Researcher: The target is a DUF3489 domain-containing protein from Roseobacteraceae, and the site is a mostly helical surface with neighbouring loops. The binder is a nanobody, numbered sequentially along its chain.

Target: MTEQQSQPLKTDHAKPRPSKLAGRTKSGELCKLLSRRSGATVAQLQSKLDWQPHTIRAAISRLRKAGVTIDLDRSGRSPRYRIVSHGADQ

Starting nanobody: QVQLVESGGGLVQAGGSLRLSCAASGIAFLIYTFAWYRQDPGKQRALVARIAPNSRTTYDDSVKGRFTISRDNAKNTVHLQMNSLKPEDTAVYYCNATDVLTYAEYWGQGTQVTVSS

Co-folded model of the target and the binder:
């Protein structure tokens, strides 16, 4: 039996972080933060990932080289990076 | 936890078509390169097609013009459309995901494709 479906499987809020982890999830967390409608500033990325600014900028440069489109919006008080998707079918 | 689940394999006559799907979960799909590999018995897995986050593709020469890899970022799926199938395309096909920052790799369980003459 089992099979219970995952009900509200992906809860829409970020799940609480029980604390832990994890090197491999930092690239995913970077992607999640950059995918928000507002994107993220370097300070927000530094706080969430515990990375230095140069590490954050190097990671963003590597994502761009690998083909991830990331814009830098300078219209607000601090520049914000954001992953941009150009097609709905992607 | 990362999962890649392939589907769409089966038995088809030469000249026919199949569409493989790979459903990805537990990963940040947008920062992965995806690929299809295939493996004949007793051989190493060989690259068939690869697709980057910007949808740029590469193909093995033996499948160019017959196979098309694509990705749907909204549904977190990757597909391989296989047309004009030949008996030598018979193999187990595997979905592969590679994180472009860490190079961590994940593999699906494979789906069998059998092309009869």
């Amino acid at each position: 039996m089992t099979e219970q479906q995952s009900q509200p499987l992906k809860t829409d809020h970020a799940k609480p972080r029980p604390s832990k982890l994890a090197g491999r999830t930092k690239s995913g967390e970077l992607c999640k933060l950059l995918s928000r409608r507002s994107g993220a500033t370097v300070a927000q990325l530094q706080s969430k990932l515990d990375w230095q600014p140069h590490t954050i900028r190097a990671a963003i440069s590597r994502l761009r080289k690998a083909g991830v489109t990331i814009d830098l919006d300078r219209s607000g008080r601090s520049p914000r990076y954001r992953i941009v998707s150009h097609g709905a079918d992607q | 936890q990362v999962q890649l689940v392939e589907s769409g394999g089966g038995l088809v006559q030469a000249g026919g078509s199949l569409r493989l799907s790979c459903a990805a979960s537990g990963i940040a799909f947008l920062i992965y390169t995806f690929a299809w590999y295939r493996q004949d018995p007793g051989k190493q897995r060989a690259l068939v097609a690869r697709i980057a986050p910007n949808s740029r593709t590469t193909y093995d020469d033996s499948v160019k013009g017959r196979f098309t890899i694509s990705r749907d970022n909204a549904k977190n799926t990757v597909h391989l459309q296989m047309n004009s199938l030949k008996p030598e395309d018979t193999a187990v096909y595997y979905c592969n995901a590679t994180d472009v920052l860490t190079y961590a790799e994940y593999w699906g369980q494979g789906t069998q494709v059998t092309v009869s003459s």

Modeller: All structures and binding outcomes here are computed predictions, with no experimental measurements behind them. At the start, the binder's CDR1 and CDR3 meet the target helices carrying S27, C31 and L63, while CDR2 lies along the target loop at G67 and V68.

Researcher: Take D99N, Y103L and Y106L in CDR3. D99 hydrogen-bonds to target S27, and the tyrosines graze target R62 and R24. True or false: predicted binding falls below that of the start.

Modeller: False; it is about the same, so the start remains the running best. N99 keeps the hydrogen bond, suggesting that the charge is dispensable, and neither leucine makes lasting contact.

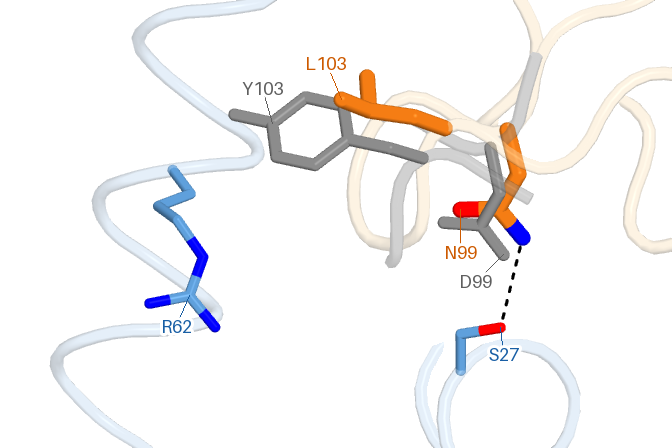
D99N and Y103L near target S27 and R62, with old side chains gray, new ones orange and target residues blue. Throughout, dashed lines are the polar contacts of just the one model drawn; only those that persist from model to model count as bonds in the text.

Researcher: Binder A28 rests on target C31, and D99 bonds to target S27. Does A28P with D99E impair binding?

Modeller: Yes, predicted binding is impaired. P28 adds target G28 and E99 keeps the bond, but the pose moves and binder L101 loses target A59. The longer glutamate may displace CDR3, though neither change is isolated.

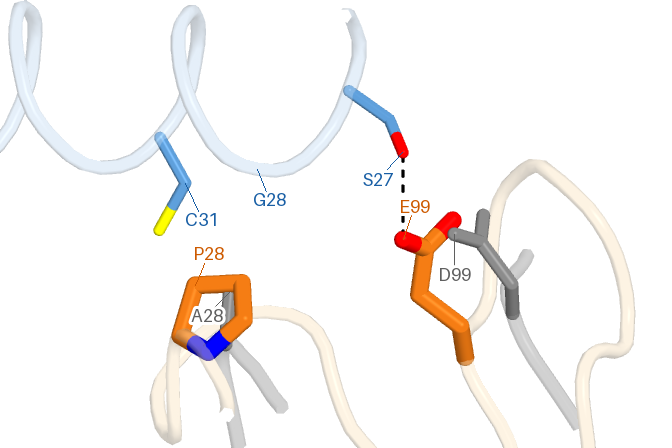
A28P and D99E beside target S27, G28 and C31.

Researcher: Binder I31 lies against target S27, C31 and L63, and L101 against target S27, A59, R62 and L63. Where does the variant with I31L and L101T stand?

Modeller: Far behind the running best in predicted binding, with no reliable pose. Threonine is smaller and more polar, and leucine branches differently from isoleucine, so together they probably spoil the hydrophobic fit around target L63.

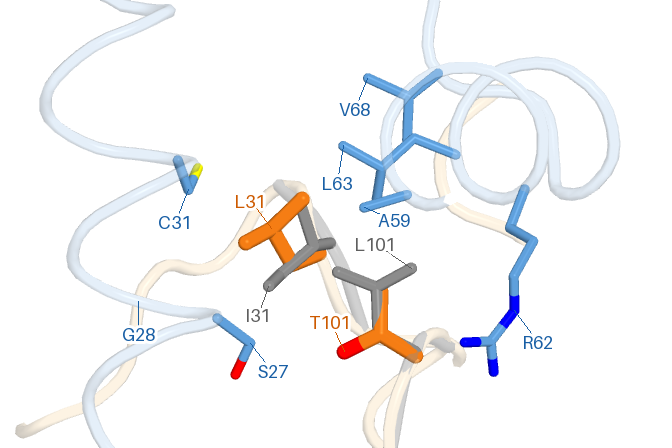
L101T and I31L overlaid on the earlier pose, near target S27, C31, R62 and L63.

Researcher: Binder N54 shares a backbone hydrogen bond with target G67, D99 bonds to target S27, and L101 bridges the helices. Would dropping the N54D, D99L and L101M variant mean missing a better binder?

Modeller: No, drop it; predicted binding declines sharply, and its placement is uncertain. Leucine's side chain cannot replace the hydrogen bond from D99, which may contribute, but three interface positions change together.

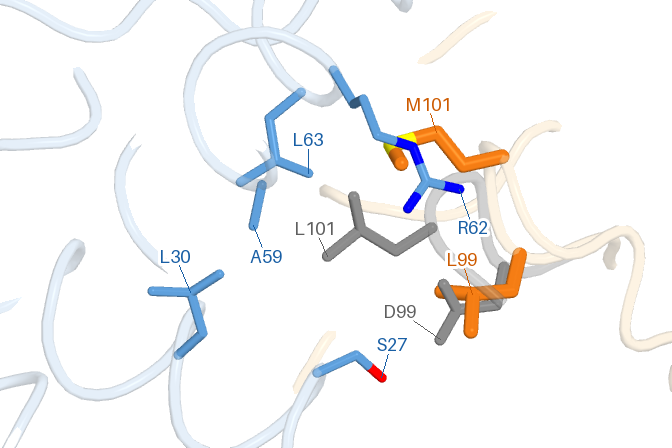
L101M and D99L overlaid on the earlier pose, near target S27, A59, R62 and L63.

Researcher: Binder L30 brushes target C31, S35, V68 and I83, while S55 and T98 make no lasting contact. Do L30R, S55G and T98V make a better binder?

Modeller: No, a worse one in the predictions. R30 hydrogen-bonds to target S35 and S85 in a shifted pose, and the other two stay out of contact. Those bonds may not repay the cost of stripping water from arginine.

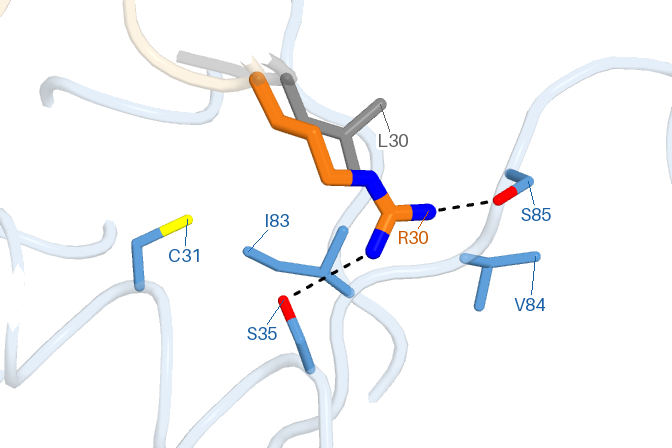
L30R beside target C31, S35, I83 and S85.

Researcher: Should I expect a boost from A52L, T57A and Y103K? Binder A52 grazes target A66, Y103 grazes target R62, and T57 has no stable partner on the target.

Modeller: Yes, a boost is predicted, and this becomes the running best. The pose adjusts, yet L52 still only grazes target A66, and A57 and K103 hold no contact. The contacts don't explain the gain.

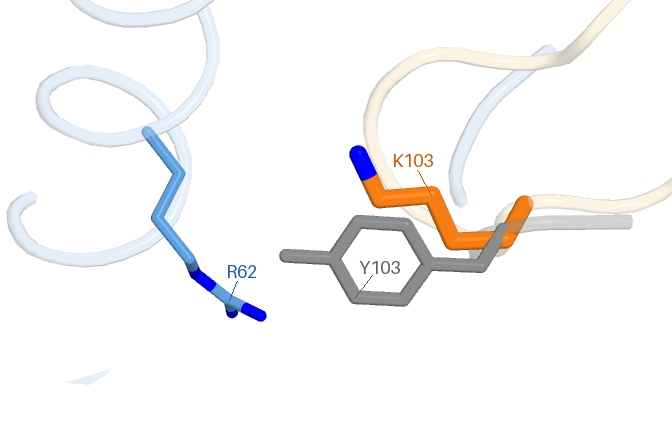
Y103K near target R62.

Researcher: On that background come L30A and L101I. L30 lightly touches the patch around target I83, and L101 covers target S27, A59, R62 and L63. True or false: predicted binding weakens.

Modeller: True. A30 reaches less of the target. I101 keeps much of the packing and makes a backbone hydrogen bond to target R62, but binder N54 loses its bond to target G67. Altered side-chain shapes may tilt the binder at CDR2's expense.

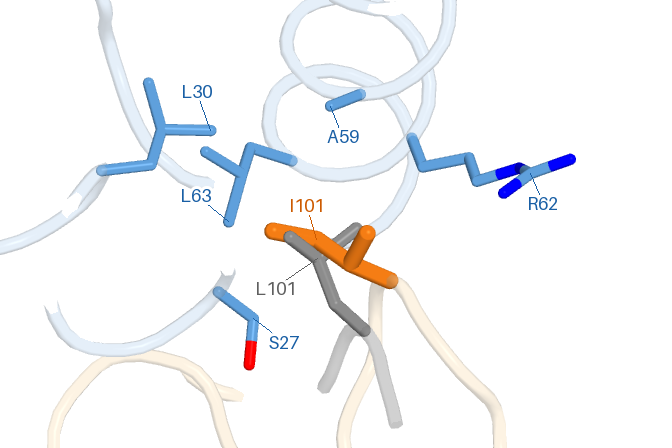
L101I among target S27, A59, R62 and L63.

Researcher: Binder A28 sits on target C31, and S55 in CDR2 has no persistent contact. Does A28I with S55Y impair binding?

Modeller: Yes, modelled binding is impaired. I28 adds target K32, while Y55 bonds to target S85 and rests on G87 and A88. However, binder I31 loses target S27, so the peripheral gains may pull the binder off its central contacts.

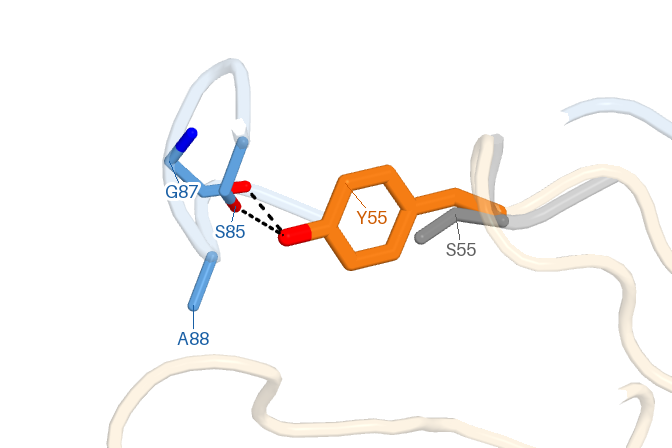
S55Y near target S85, G87 and A88, with the old binder overlaid on the new pose.

Researcher: Where do A28K, I31N and N54Q leave us? The old residues touch target C31, the target patch around L63, and target G67, respectively.

Modeller: Far behind the running best, by prediction, and without a dependable pose. Putting polar asparagine on a hydrophobic patch is a plausible cause, though the other changes could contribute.

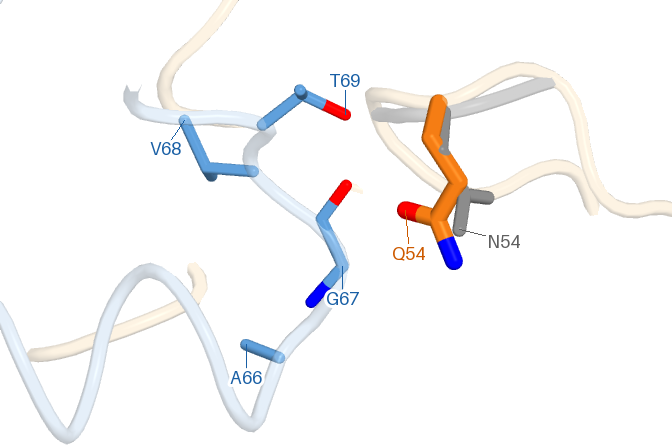
N54Q overlaid on the earlier pose, near target A66, G67, V68 and T69.

Researcher: D99Y and L101M replace the aspartate bonded to target S27 and the leucine spanning target S27, A59, R62 and L63. Would I miss a better binder by skipping them?

Modeller: No, computed binding falls steeply. Y99 bonds to the backbone of target S27, and M101 misses target A59. Binder A28 loses target C31, and I31 loses target S27 and L63, suggesting that the longer CDR3 side chains lever CDR1 away.

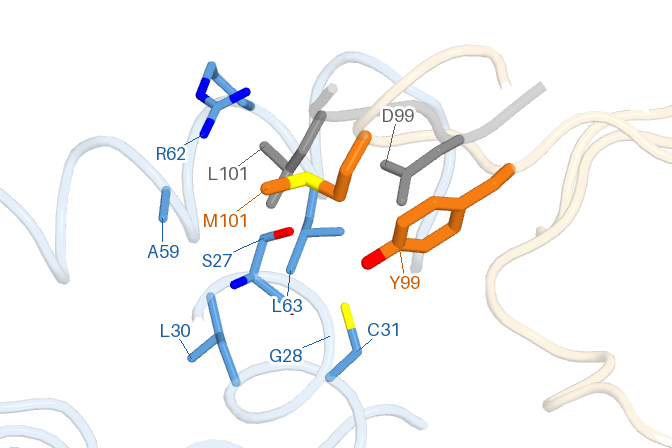
L101M and D99Y beside target S27, C31, A59, R62 and L63.

Researcher: Does A28P with T98I make this a better binder? A28 contacts target C31, while T98 has no regular contact.

Modeller: Yes, the predictions say it does, and both changes carry forward. P28 lies against target A22, G28 and C31; I98 stays out of contact. Proline may fit the helix closely and stiffen CDR1, though I98 could help indirectly. This also makes D99E the likelier culprit in the earlier proline variant.

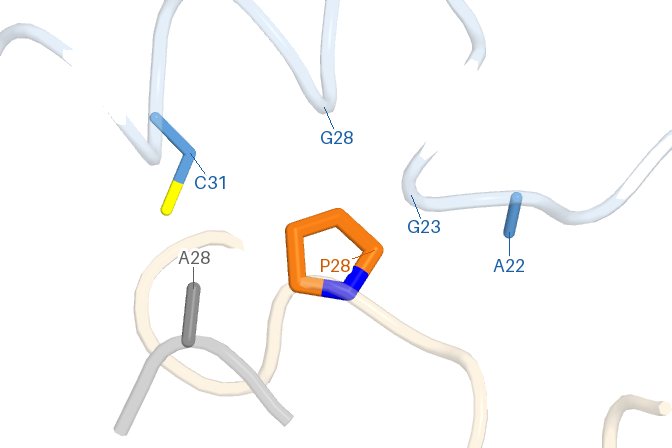
A28P beside target A22, G23, G28 and C31.

Researcher: Should I expect L30Y, T102F and Y106L to boost binding? All three old residues touch only lightly: L30 around target I83, T102 at target S27, and Y106 at target T11 and A22.

Modeller: No, expect a large decline. Y30 meets target S85, and F102 spreads over target G23, K26, S27 and W51, but binder P53 slips from target G67 to A66. The new rings may force a less favorable pose.

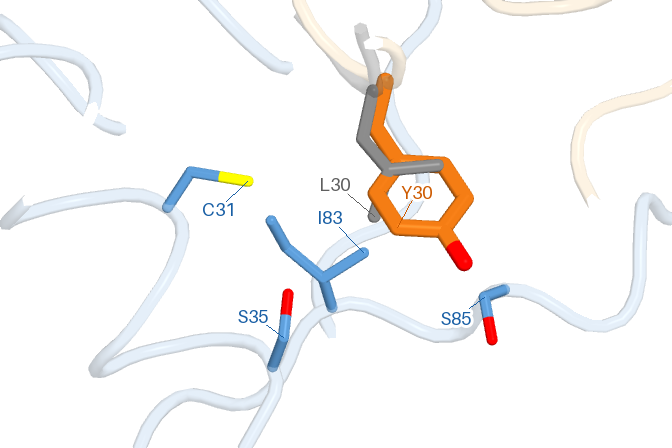
L30Y near target C31, S35, I83 and S85.

Researcher: Binder L52 skims target A66, and L101 now presses on target S27, R62 and L63. True or false: with L52G and L101N, predicted binding no longer matches the running best.

Modeller: True, by a wide margin, and no trustworthy pose emerges. Asparagine probably cannot replace leucine's hydrophobic packing, and glycine may also loosen CDR2.

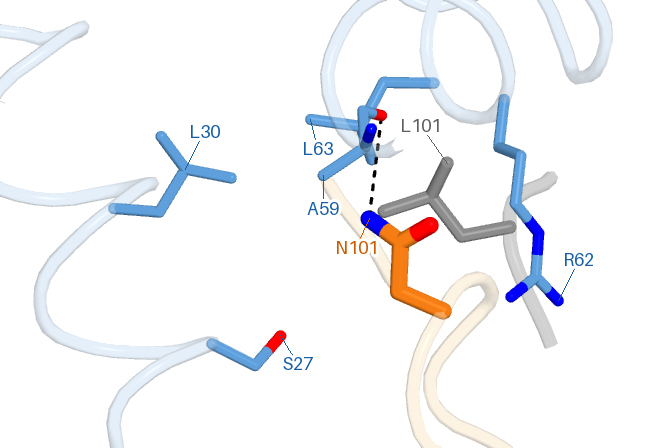
L101N with target S27, A59, R62 and L63.

Researcher: Binder N54 pairs its backbone with target G67, and V100 rests on target A66. Do N54T and V100I impair binding?

Modeller: Yes, severely in the predictions. I100 adds target L63, but T54 loses the backbone bond while still touching target G67, and binder P53 leaves that glycine. Threonine's branching or isoleucine's extra bulk may misalign the two loops.

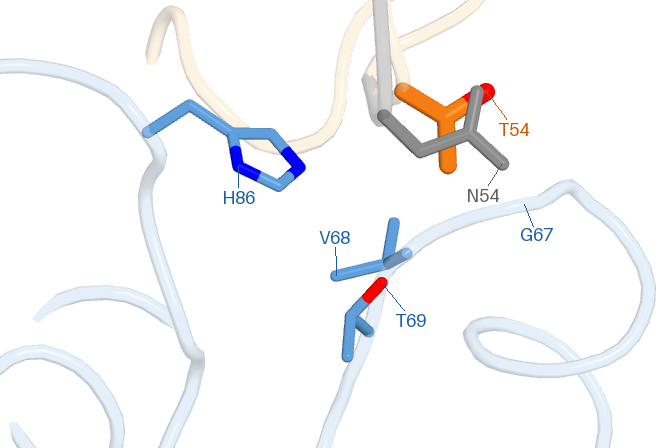
N54T beside target G67, V68, T69 and H86.

Researcher: Where does the variant with L30Q, I31D and E105S stand? I31 covers target S27, C31 and L63, while L30 brushes the area around target I83 and E105 brushes target L9.

Modeller: Its predicted binding is far behind the running best, with no convincing placement. Burying aspartate's charge on a largely nonpolar patch is the likeliest problem, although it isn't tested alone.

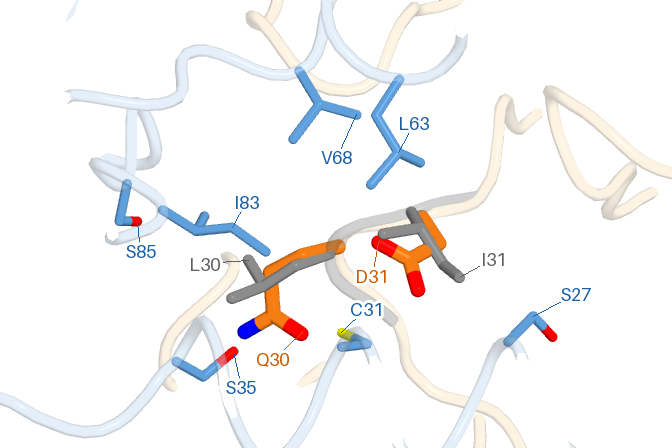
I31D and L30Q overlaid on the earlier pose, near target C31, L63, V68 and I83.

Researcher: I'm tempted to drop Y32V with R56A. Binder Y32 just reaches target A22, and R56 makes no sustained contact. Would I miss a better binder?

Modeller: Yes, keep it; predicted binding improves, making it the running best. Neither new residue holds a contact, but the pose shifts and binder I31 gains target V68. Trimming these large side chains may let the hydrophobic centre settle more closely.

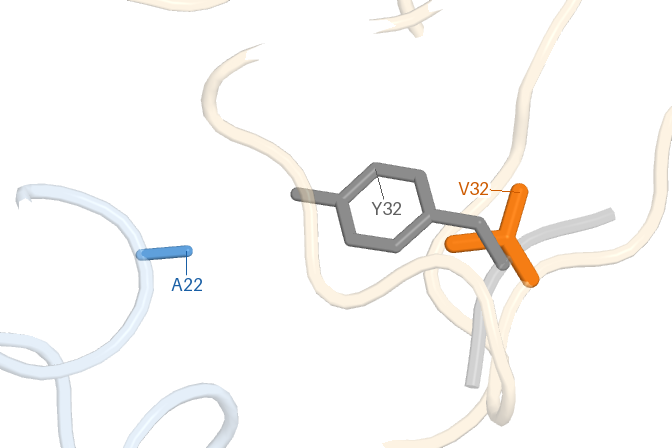
Y32V near target A22.

Researcher: Do D99E and L101Y make a better binder? D99 bonds to target S27, and L101 fills its site between the helices, now with a backbone hydrogen bond to target R62.

Modeller: No, a much worse one is predicted. E99 loses its contact, and Y101 gives up target A59 and the backbone bond. Binder P28 leaves target G28 and C31, and I31 leaves target S27. The larger pair probably crowds the site.

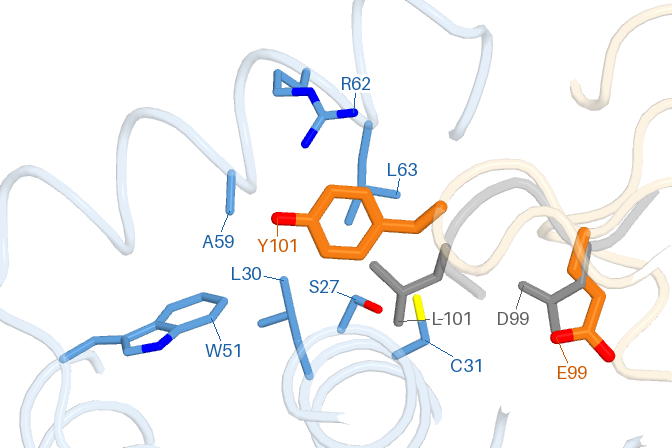
L101Y and D99E near target S27, A59, R62 and L63, with the old binder overlaid on the new pose.

Researcher: Should I expect a boost from G26M, I51V and N54F? Of the old residues, only N54 has steady contact, at target G67.

Modeller: No, expect a steep decline, with no well-defined pose. Phenylalanine may disturb the close backbone pairing, though the other changes could reshape the binder's loops.

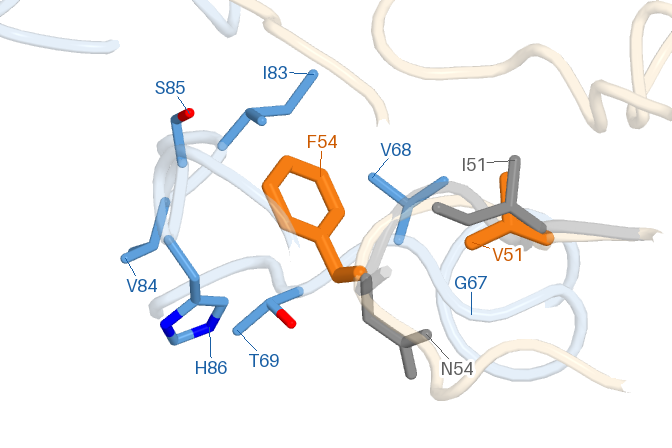
N54F and I51V overlaid on the earlier pose, near target G67, V68, T69 and I83.

Researcher: Which design comes out best overall?

Modeller: The one carrying A28P, Y32V, A52L, R56A, T57A, T98I and Y103K. Its predicted binding is far better than the start's, and its interface is modelled with confidence.

Final sequence: QVQLVESGGGLVQAGGSLRLSCAASGIPFLIVTFAWYRQDPGKQRALVARILPNSAATYDDSVKGRFTISRDNAKNTVHLQMNSLKPEDTAVYYCNAIDVLTKAEYWGQGTQVTVSS

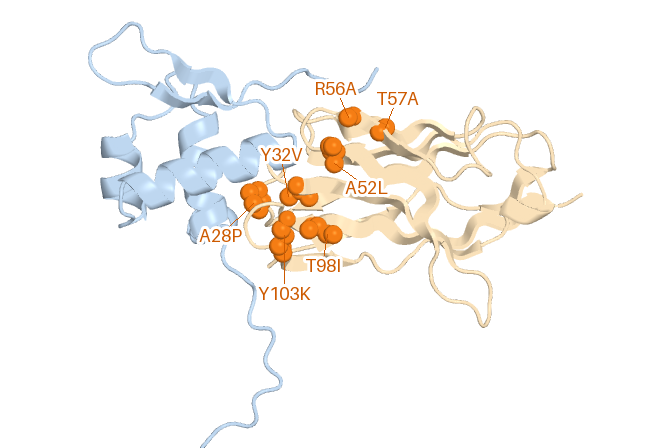
The final complex, with the target pale blue, the binder pale orange and side chains that differ from the start as orange spheres.

Researcher: What does this target want from a binder?

Modeller: The predictions favor closely fitting aliphatic side chains at the centre: binder I31 and L101 around target S27 and L63, and V100 on target A66. Binder position 99 suits a short hydrogen-bonding side chain facing target S27, either aspartate or apparently asparagine. Binder P53 and N54 hold the target loop, with a backbone bond to G67. Around these, compact P28 fits target G28 and C31, L30 rests on target I83, and framework N73 bonds to target S85.

They disfavor variants with polar residues at binder 31 or 101, longer side chains at 99 or 101, or replacements for N54, although these changes always come with others. Extra contacts from bulky residues often accompany losses elsewhere. The predicted gains come from keeping the central residues and adjusting their surroundings.